# Shaping a minibinder against DnaJ homolog subfamily C member 5

The target, DnaJ homolog subfamily C member 5 or a portion of it: MDQQRQRALSTSGESLYLVLGLDKSATTDDIKKCYRKLALKFHPDKNPDNPDASDKFKEINNAHSILSDGTKKNIYDKYGSLGLYVAEQFGEENVNTYFVLSSWWAKPITNQV

The starting binder, 73 residues long: SSDRFLRQLRRLARRNAERALREGLTADEIAEEFRRGVNWTYRGQNGPDMQEKKEVLVDIFRDFVLEELAELQ

Folding the sequences together gives this model.
């Protein structure tokens, strides 16, 4: 699969659904049911000392954590992984992010170019 | 974390949705104020990747404002 096709799949918001064996039309109930089944299958208790199962378990948990969160799911469905990355990048603690989250930018237009 | 940031961003969007109703502003007008704030805060960070991220951030905020306006009405 070339990089352009891989990016299109991520941008379209389908790869997290595919981790759960679902498509983008999946309901919240579908996501919950599929997660439970996959989480049991790859659980560390049933897969001791298995790095591939551990990696799969992490992927399944990550996909579920995003798709079960209404805000993150909506962002992912609209903007794909880029939307989640933006939330993560601007969510890192720093002075600039703190200023953006304040209301100072609602000041008079004379401060704009 | 992204969880904390998104909660704070939605809280900000709620306050601005309430202000928009009081002052007769549209979600687009609120989003443009936010865009100016983002551009000022991150002035000097102007590569094409950063511009795309700024645009997505403003779009997410605008979507939150629209959602909060729908809930208030």

The site is mostly helical. Target I75, Y79, V86, A87, F90, V100, L101 and W105 offer nonpolar surface, accompanied by charged K72, K78 and E93, and all three binder helices make contact. Every structure and binding effect here is a model prediction, so experiments might show something different.

Each trial makes its replacements in the current lead, the best binder so far, which at first is the starting design.

## Across the three binder helices

Binder L12 rests against target L101 and W105, and binder T41 against target N96 and V100. How is predicted binding affected by L12S/T41I?

Hardly at all, so the lead stays. S12 hydrogen-bonds to target S103, while I41 adds target F99 and W104 to the old contacts. Binder R15 gains hydrogen bonds, but binder R4 loses its salt bridge to target E93. Gains and losses may cancel.

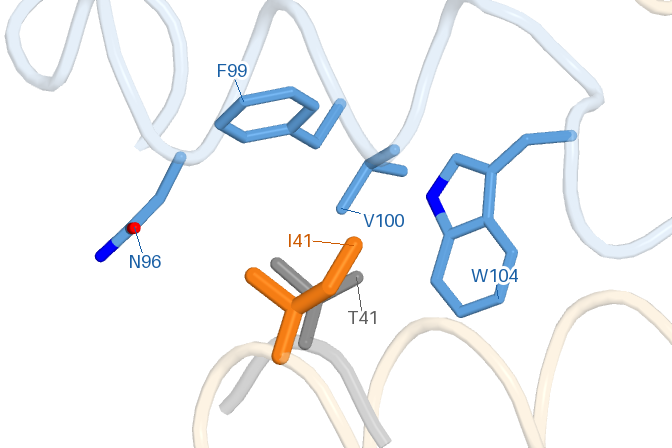
T41I is shown with the old side chain gray, the new one orange, and target N96, F99, V100 and W104 blue. Each close-up shows one of several predicted models, with close polar atoms joined by dashes; the discussion ignores those that don't recur across predictions.

Binder L6 contacts target I75 and A87, while binder N16 grazes target W105. Which is predicted to bind more strongly, L6V/N16Y or the current lead?

The lead, by far. The variant cannot be placed reliably on the target. Valine may be too short to fill leucine's space, or tyrosine too bulky at position 16.

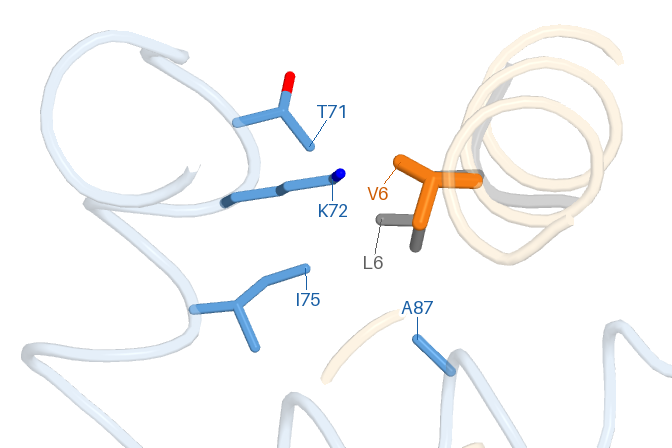
L6V is overlaid on the earlier design's pose, beside target T71, K72, I75 and A87.

Binder E33 lies against target W105, and binder L57 against target V86 and F90. Does E33M/L57Y make the binder stickier in the model?

No, far less sticky, and it is dropped with no dependable pose. A tyrosine ring may crowd the nonpolar patch that leucine fits, though E33M could also contribute.

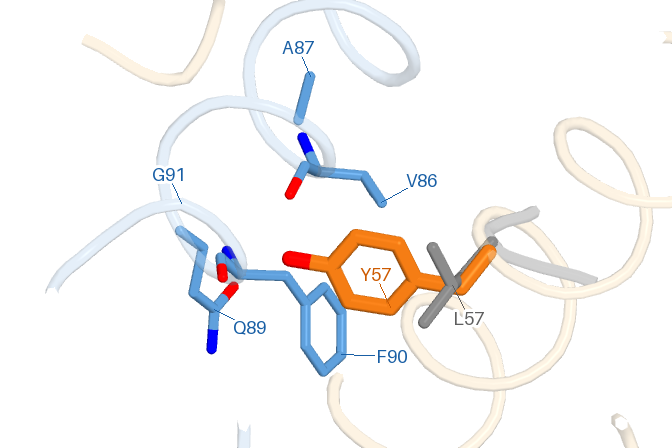
L57Y is overlaid on the earlier pose, near target V86, A87, Q89 and F90.

Binder F34 touches target V100 and W105, and binder V56 touches target Y79, L82 and V86. What is the expected affinity change for F34I/V56I?

None to speak of, and the lead is unchanged. I56 keeps valine's partners, while I34 switches to target L101. Both replacements preserve hydrophobic character, which may explain the tolerance.

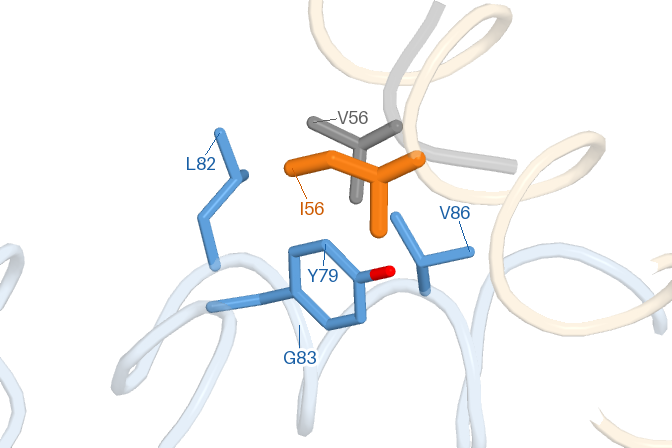
V56I appears among target Y79, L82, G83 and V86.

Binder Y42 meets target F90, N96 and V100, and binder I60 meets target I75 and Y79. Were the binder to carry Y42S/I60R, how would it fare against the current lead?

Far worse, the model predicts, and no convincing complex emerges. Serine removes an aromatic ring and arginine brings charge to a nonpolar contact, so either could disrupt packing. Neither is kept.

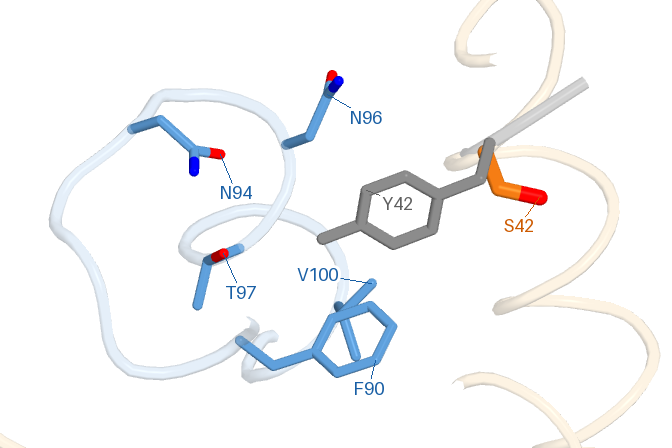
Y42S is overlaid on the earlier pose, near target F90, N96, T97 and V100.

## The start of helix 1

Binder S2 sits against target A87 and E88, and binder F34 against target V100 and W105. Is S2Y/F34L predicted to strengthen or weaken binding?

To weaken it greatly, leaving the pose unresolved and the lead in place. Since isoleucine is tolerated at position 34 alongside V56I, suspicion falls on the bulky Y2, although leucine's different shape could matter too.

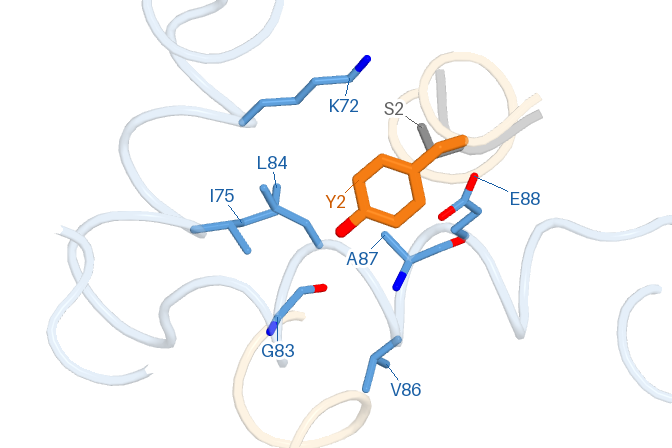
S2Y is overlaid on the earlier pose, near target K72, I75, A87 and E88.

Binder F5 nestles among target A87, F90, G91, T97 and L101, while binder E52 touches target L82. How is computed binding affected by F5I/E52Y?

Very negatively, and the pair is discarded without a reliable pose. Isoleucine probably cannot span the surface that the ring covers, but its effect is not separated from that of E52Y.

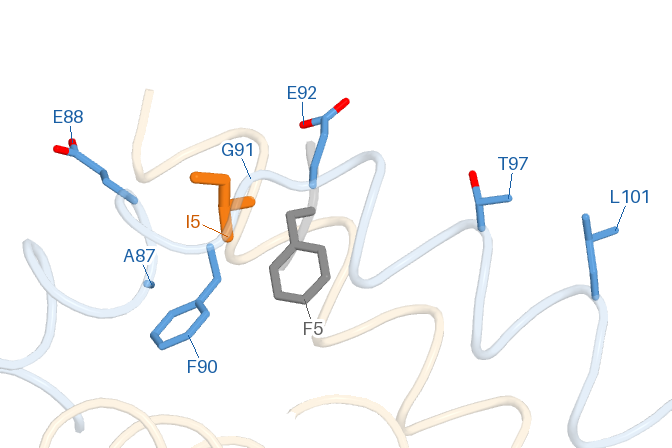
F5I appears with target A87, F90, G91, T97 and L101.

Binder D3 forms a salt bridge with target K72 near the like-charged target D69, and binder N16 brushes target W105. Which has the stronger predicted binding, D3E/N16Y or the current lead?

The lead, by a wide margin. The variant's placement is uncertain. D3E preserves charge, and N16Y has now appeared in two large losses, which suggests, without proving, that tyrosine fits poorly there.

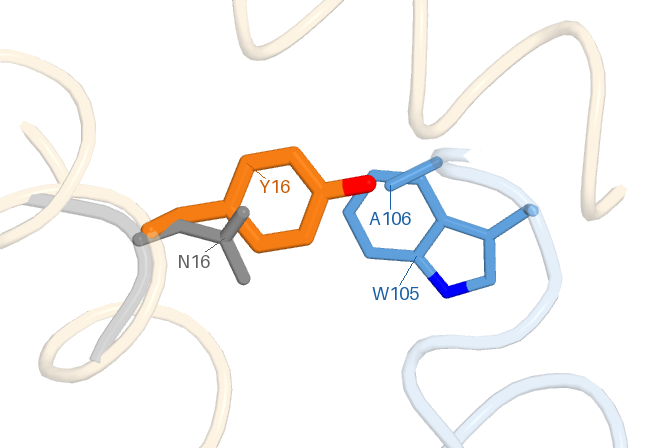
N16Y is overlaid on the earlier pose, beside target W105 and A106.

Binder D3 pairs with target K72, and binder L6 leans on target I75 and A87. Is D3Q/L6Y expected to make the binder stickier?

No, much less sticky, so it is set aside. There is no trustworthy pose to inspect, but glutamine cannot form the salt bridge, and tyrosine may overfill leucine's space.

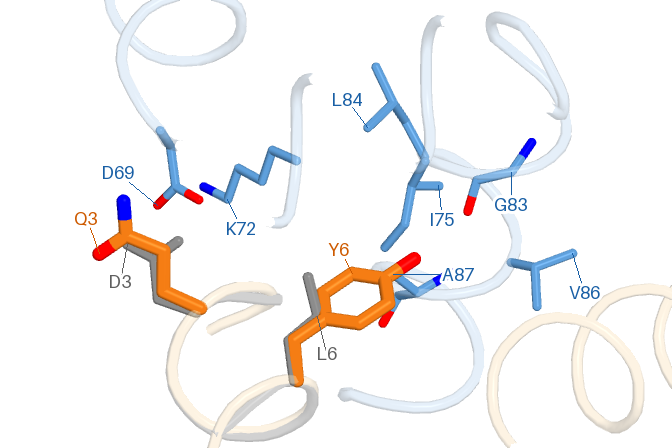
L6Y and D3Q are overlaid on the earlier pose, near target D69, K72, I75 and A87.

## Helices 1 and 2 along the target surface

Binder Q8 touches target L101, and binder Y42 touches target F90, N96 and V100. What affinity change is expected for Q8M/Y42F?

A decrease, so the lead stands. The pose shifts: M8 only skims target Y98, F42 contacts target F90 and T97, and binder F5 loses target T97 and L101. Tyrosine's hydroxyl may suit the polar surroundings of target N96, though Q8M may share responsibility.

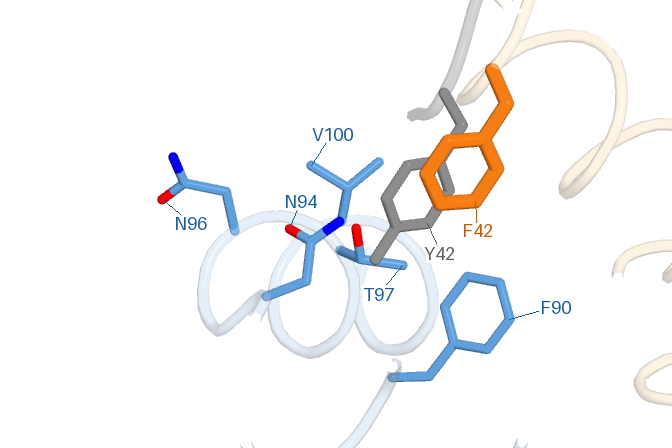
Y42F appears with target F90, N94, N96, T97 and V100.

Binder R10 hydrogen-bonds to target T71, and binder G37 scarcely reaches target W104 and W105. How would a binder carrying R10Q/G37K fare relative to the current lead?

Better, by prediction, and it becomes the new lead. Q10 keeps the hydrogen bond, and K37 lies against target W104. The pose shifts, taking binder F5 and Q8 off target L101. Lysine's long chain plausibly fills space that glycine leaves empty and may steady helix 2, but neither replacement is tested alone.

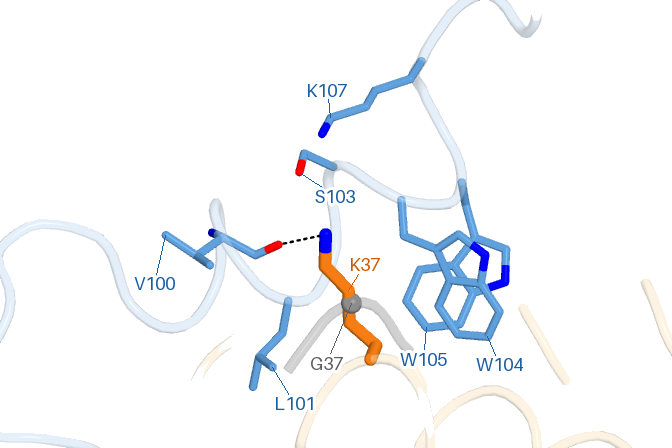
G37K appears with target V100, L101, S103, W104 and W105.

In this lead, binder Q8 contacts target Y98, and binder I60 contacts target I75 and Y79. Is Q8I/I60M predicted to strengthen or weaken binding?

To weaken it sharply, so it is not kept. Both positions retain their partners and M60 adds target G83, while the pose shifts and binder L57 loses target V86. These modest changes do not readily explain so large a loss.

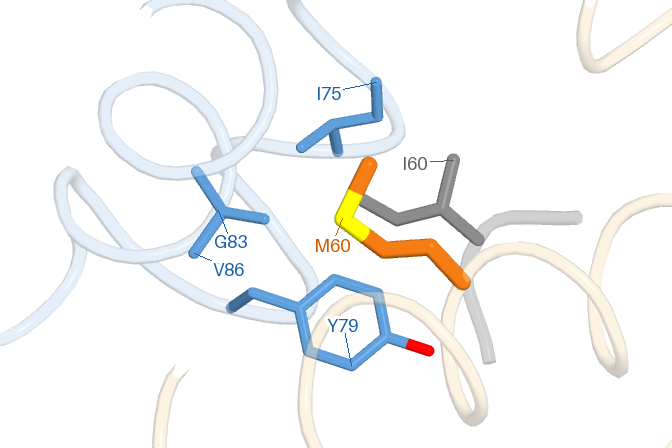
I60M appears among target I75, Y79, G83 and V86.

Binder L9 now grazes target Y98, while binder N16 rests on target W105 and hydrogen-bonds to it. How is modelled binding affected by L9P/N16L?

It suffers badly, with no credible pose, and the lead holds. Proline probably distorts helix 1, and leucine's side chain cannot hydrogen-bond as asparagine's can.

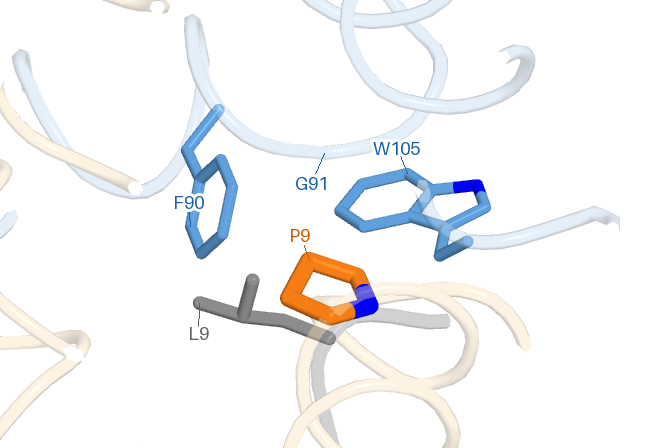
L9P appears with target F90, G91 and W105.

Binder Q8 lies against target Y98, and binder K37 against target W104. Which is computed to bind more strongly, Q8M/K37M or the current lead?

The lead. M8 adds target L101, and M37 trades target W104 for L101 and W105. Lysine's charged tip may offer something methionine lacks, but Q8M also features in an earlier loss and could be the cause.

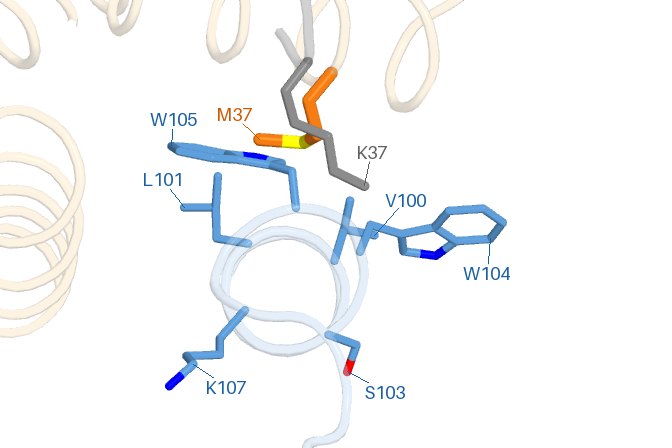
K37M appears with target V100, L101, S103, W104 and W105.

## Around target V86, A87 and F90

Binder F5 contacts target A87, F90 and G91, while binder D49 has no consistent partner. Does F5Y/D49R make the binder stickier in the model?

No, about equally sticky, and the lead is retained. In a shifted pose, Y5 touches target A87, G91 and L101, and R49 still has no regular contact. Set beside the F5I variant, this suggests that an aromatic ring matters at position 5.

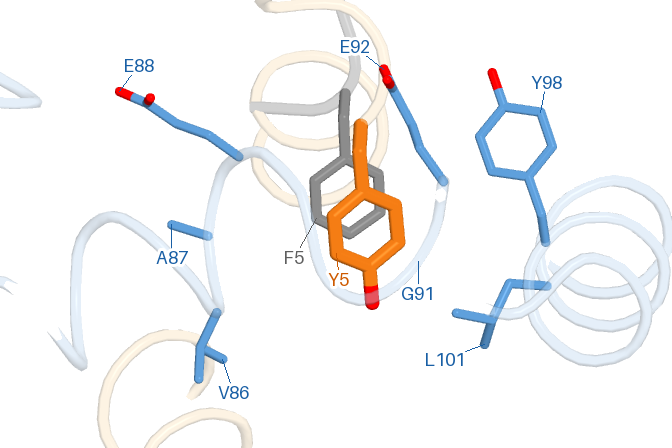
F5Y appears with target A87, G91, Y98 and L101.

Binder L6 meets target K72, I75 and A87, and binder Y42 meets target F90. What is the expected affinity change for L6F/Y42K?

A large decrease, so both are dropped. F6 touches target T71, I75 and A87, while K42 leaves target F90 and only brushes target E93 and N96. The pose shifts, and binder Q10 and F64 lose target T71. Crowding at position 6 and lost aromatic packing at 42 are both plausible causes.

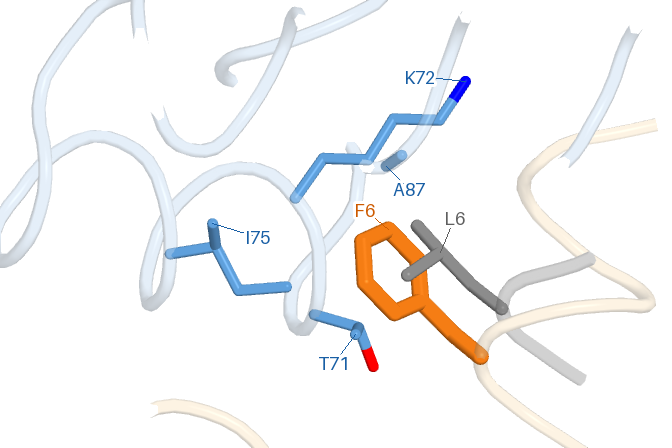
L6F appears with target T71, K72, I75 and A87.

Binder K53 lies along target Y85 and V86, while binder L69, also in helix 3, makes no lasting contact. Were the binder to carry K53L/L69I, how would it compare with the current lead?

It is predicted to bind better, and it takes over as lead. L53 keeps both partners and adds target F90, while I69 stays out of the interface. As the pose shifts, binder F5 regains target T97 and L101, and binder Q8 regains target L101. Leucine likely suits this nonpolar patch better than lysine, though an indirect effect of L69I is possible.

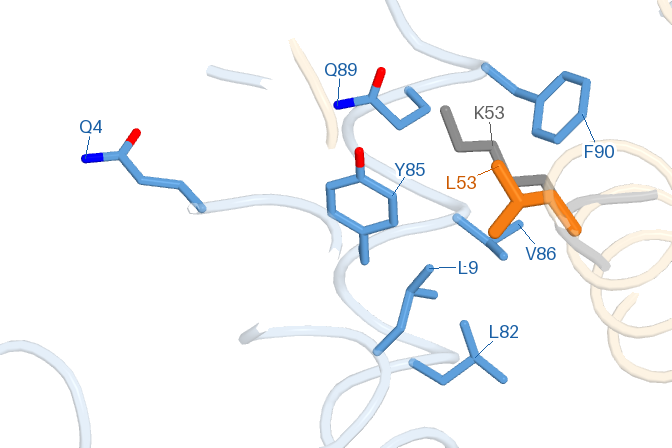
K53L appears with target L82, Y85, V86, Q89 and F90.

Binder L12 touches target L101, and binder L57 touches target V86 and F90. Is L12W/L57R predicted to strengthen or weaken binding?

To weaken it severely, and it is rejected with no settled pose. Arginine would probably bury a charge against hydrophobic side chains, and tryptophan may be too large at position 12.

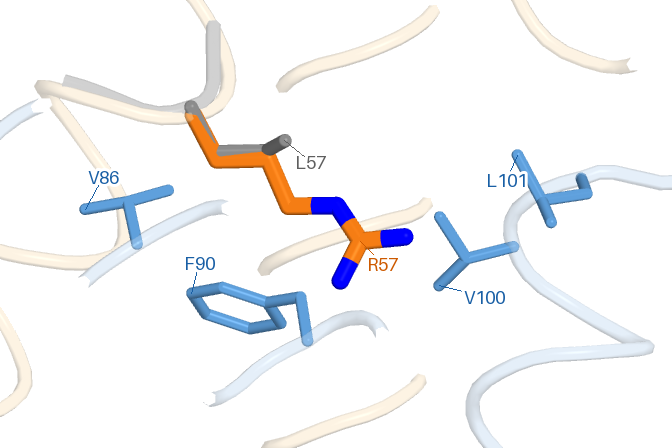
L57R is overlaid on the earlier pose, near target V86, F90, V100 and L101.

Binder D49 lightly brushes target Q6, as binder K54 does target F90. How is predicted binding affected by D49G/K54R?

Negatively, so the lead stays. G49 has no stable contact and R54 still only grazes target F90. Binder Q8 loses target L101, and binder T41 and Y42 lose target N96. The local contacts explain little, though glycine may loosen helix 3.

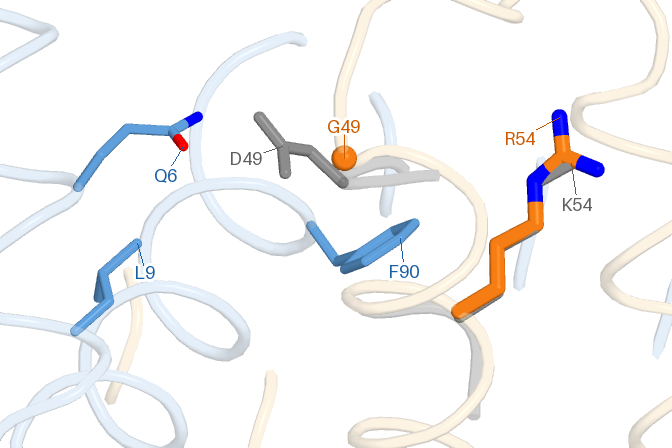
D49G and K54R appear with target Q6, L9 and F90.

## The whole interface

The best design carries R10Q/G37K/K53L/L69I and is predicted to bind far better than the start, with a confidently modelled interface.

Its sequence: SSDRFLRQLQRLARRNAERALREGLTADEIAEEFRRKVNWTYRGQNGPDMQELKEVLVDIFRDFVLEEIAELQ

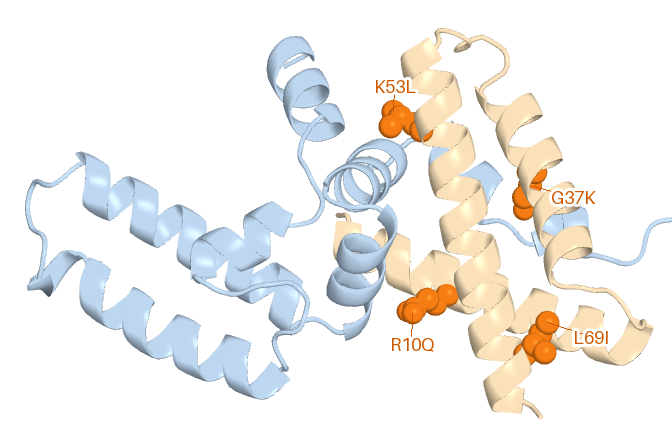
The final complex shows the target in pale blue and the binder in pale orange, with side chains that differ from the start as orange spheres.

The predictions favor a hydrophobic center on target V86, A87, F90 and V100, supplied by aromatic rings at binder positions 5 and 42 and leucines at 6, 53 and 57. Binder V56 and I60 extend this packing to target Y79. At position 37 they favor lysine, which in the final complex lies against target F99, V100 and W105 and hydrogen-bonds to the backbone of target V100 and S102. Polar residues complete the interface: binder D3, R4 and D63 pair with target K72, E93 and K78 respectively, and binder Q10 hydrogen-bonds to target T71.

Because the replacements come in pairs, these preferences are inferences. Binder positions 12, 34, 41 and 56 appear to allow some variation. The predictions argue against charge at 42, 57 or 60, resizing L6, losing the ring at 5 or 42, tyrosine at 2, 16 or 57, and introducing proline or glycine into the helices.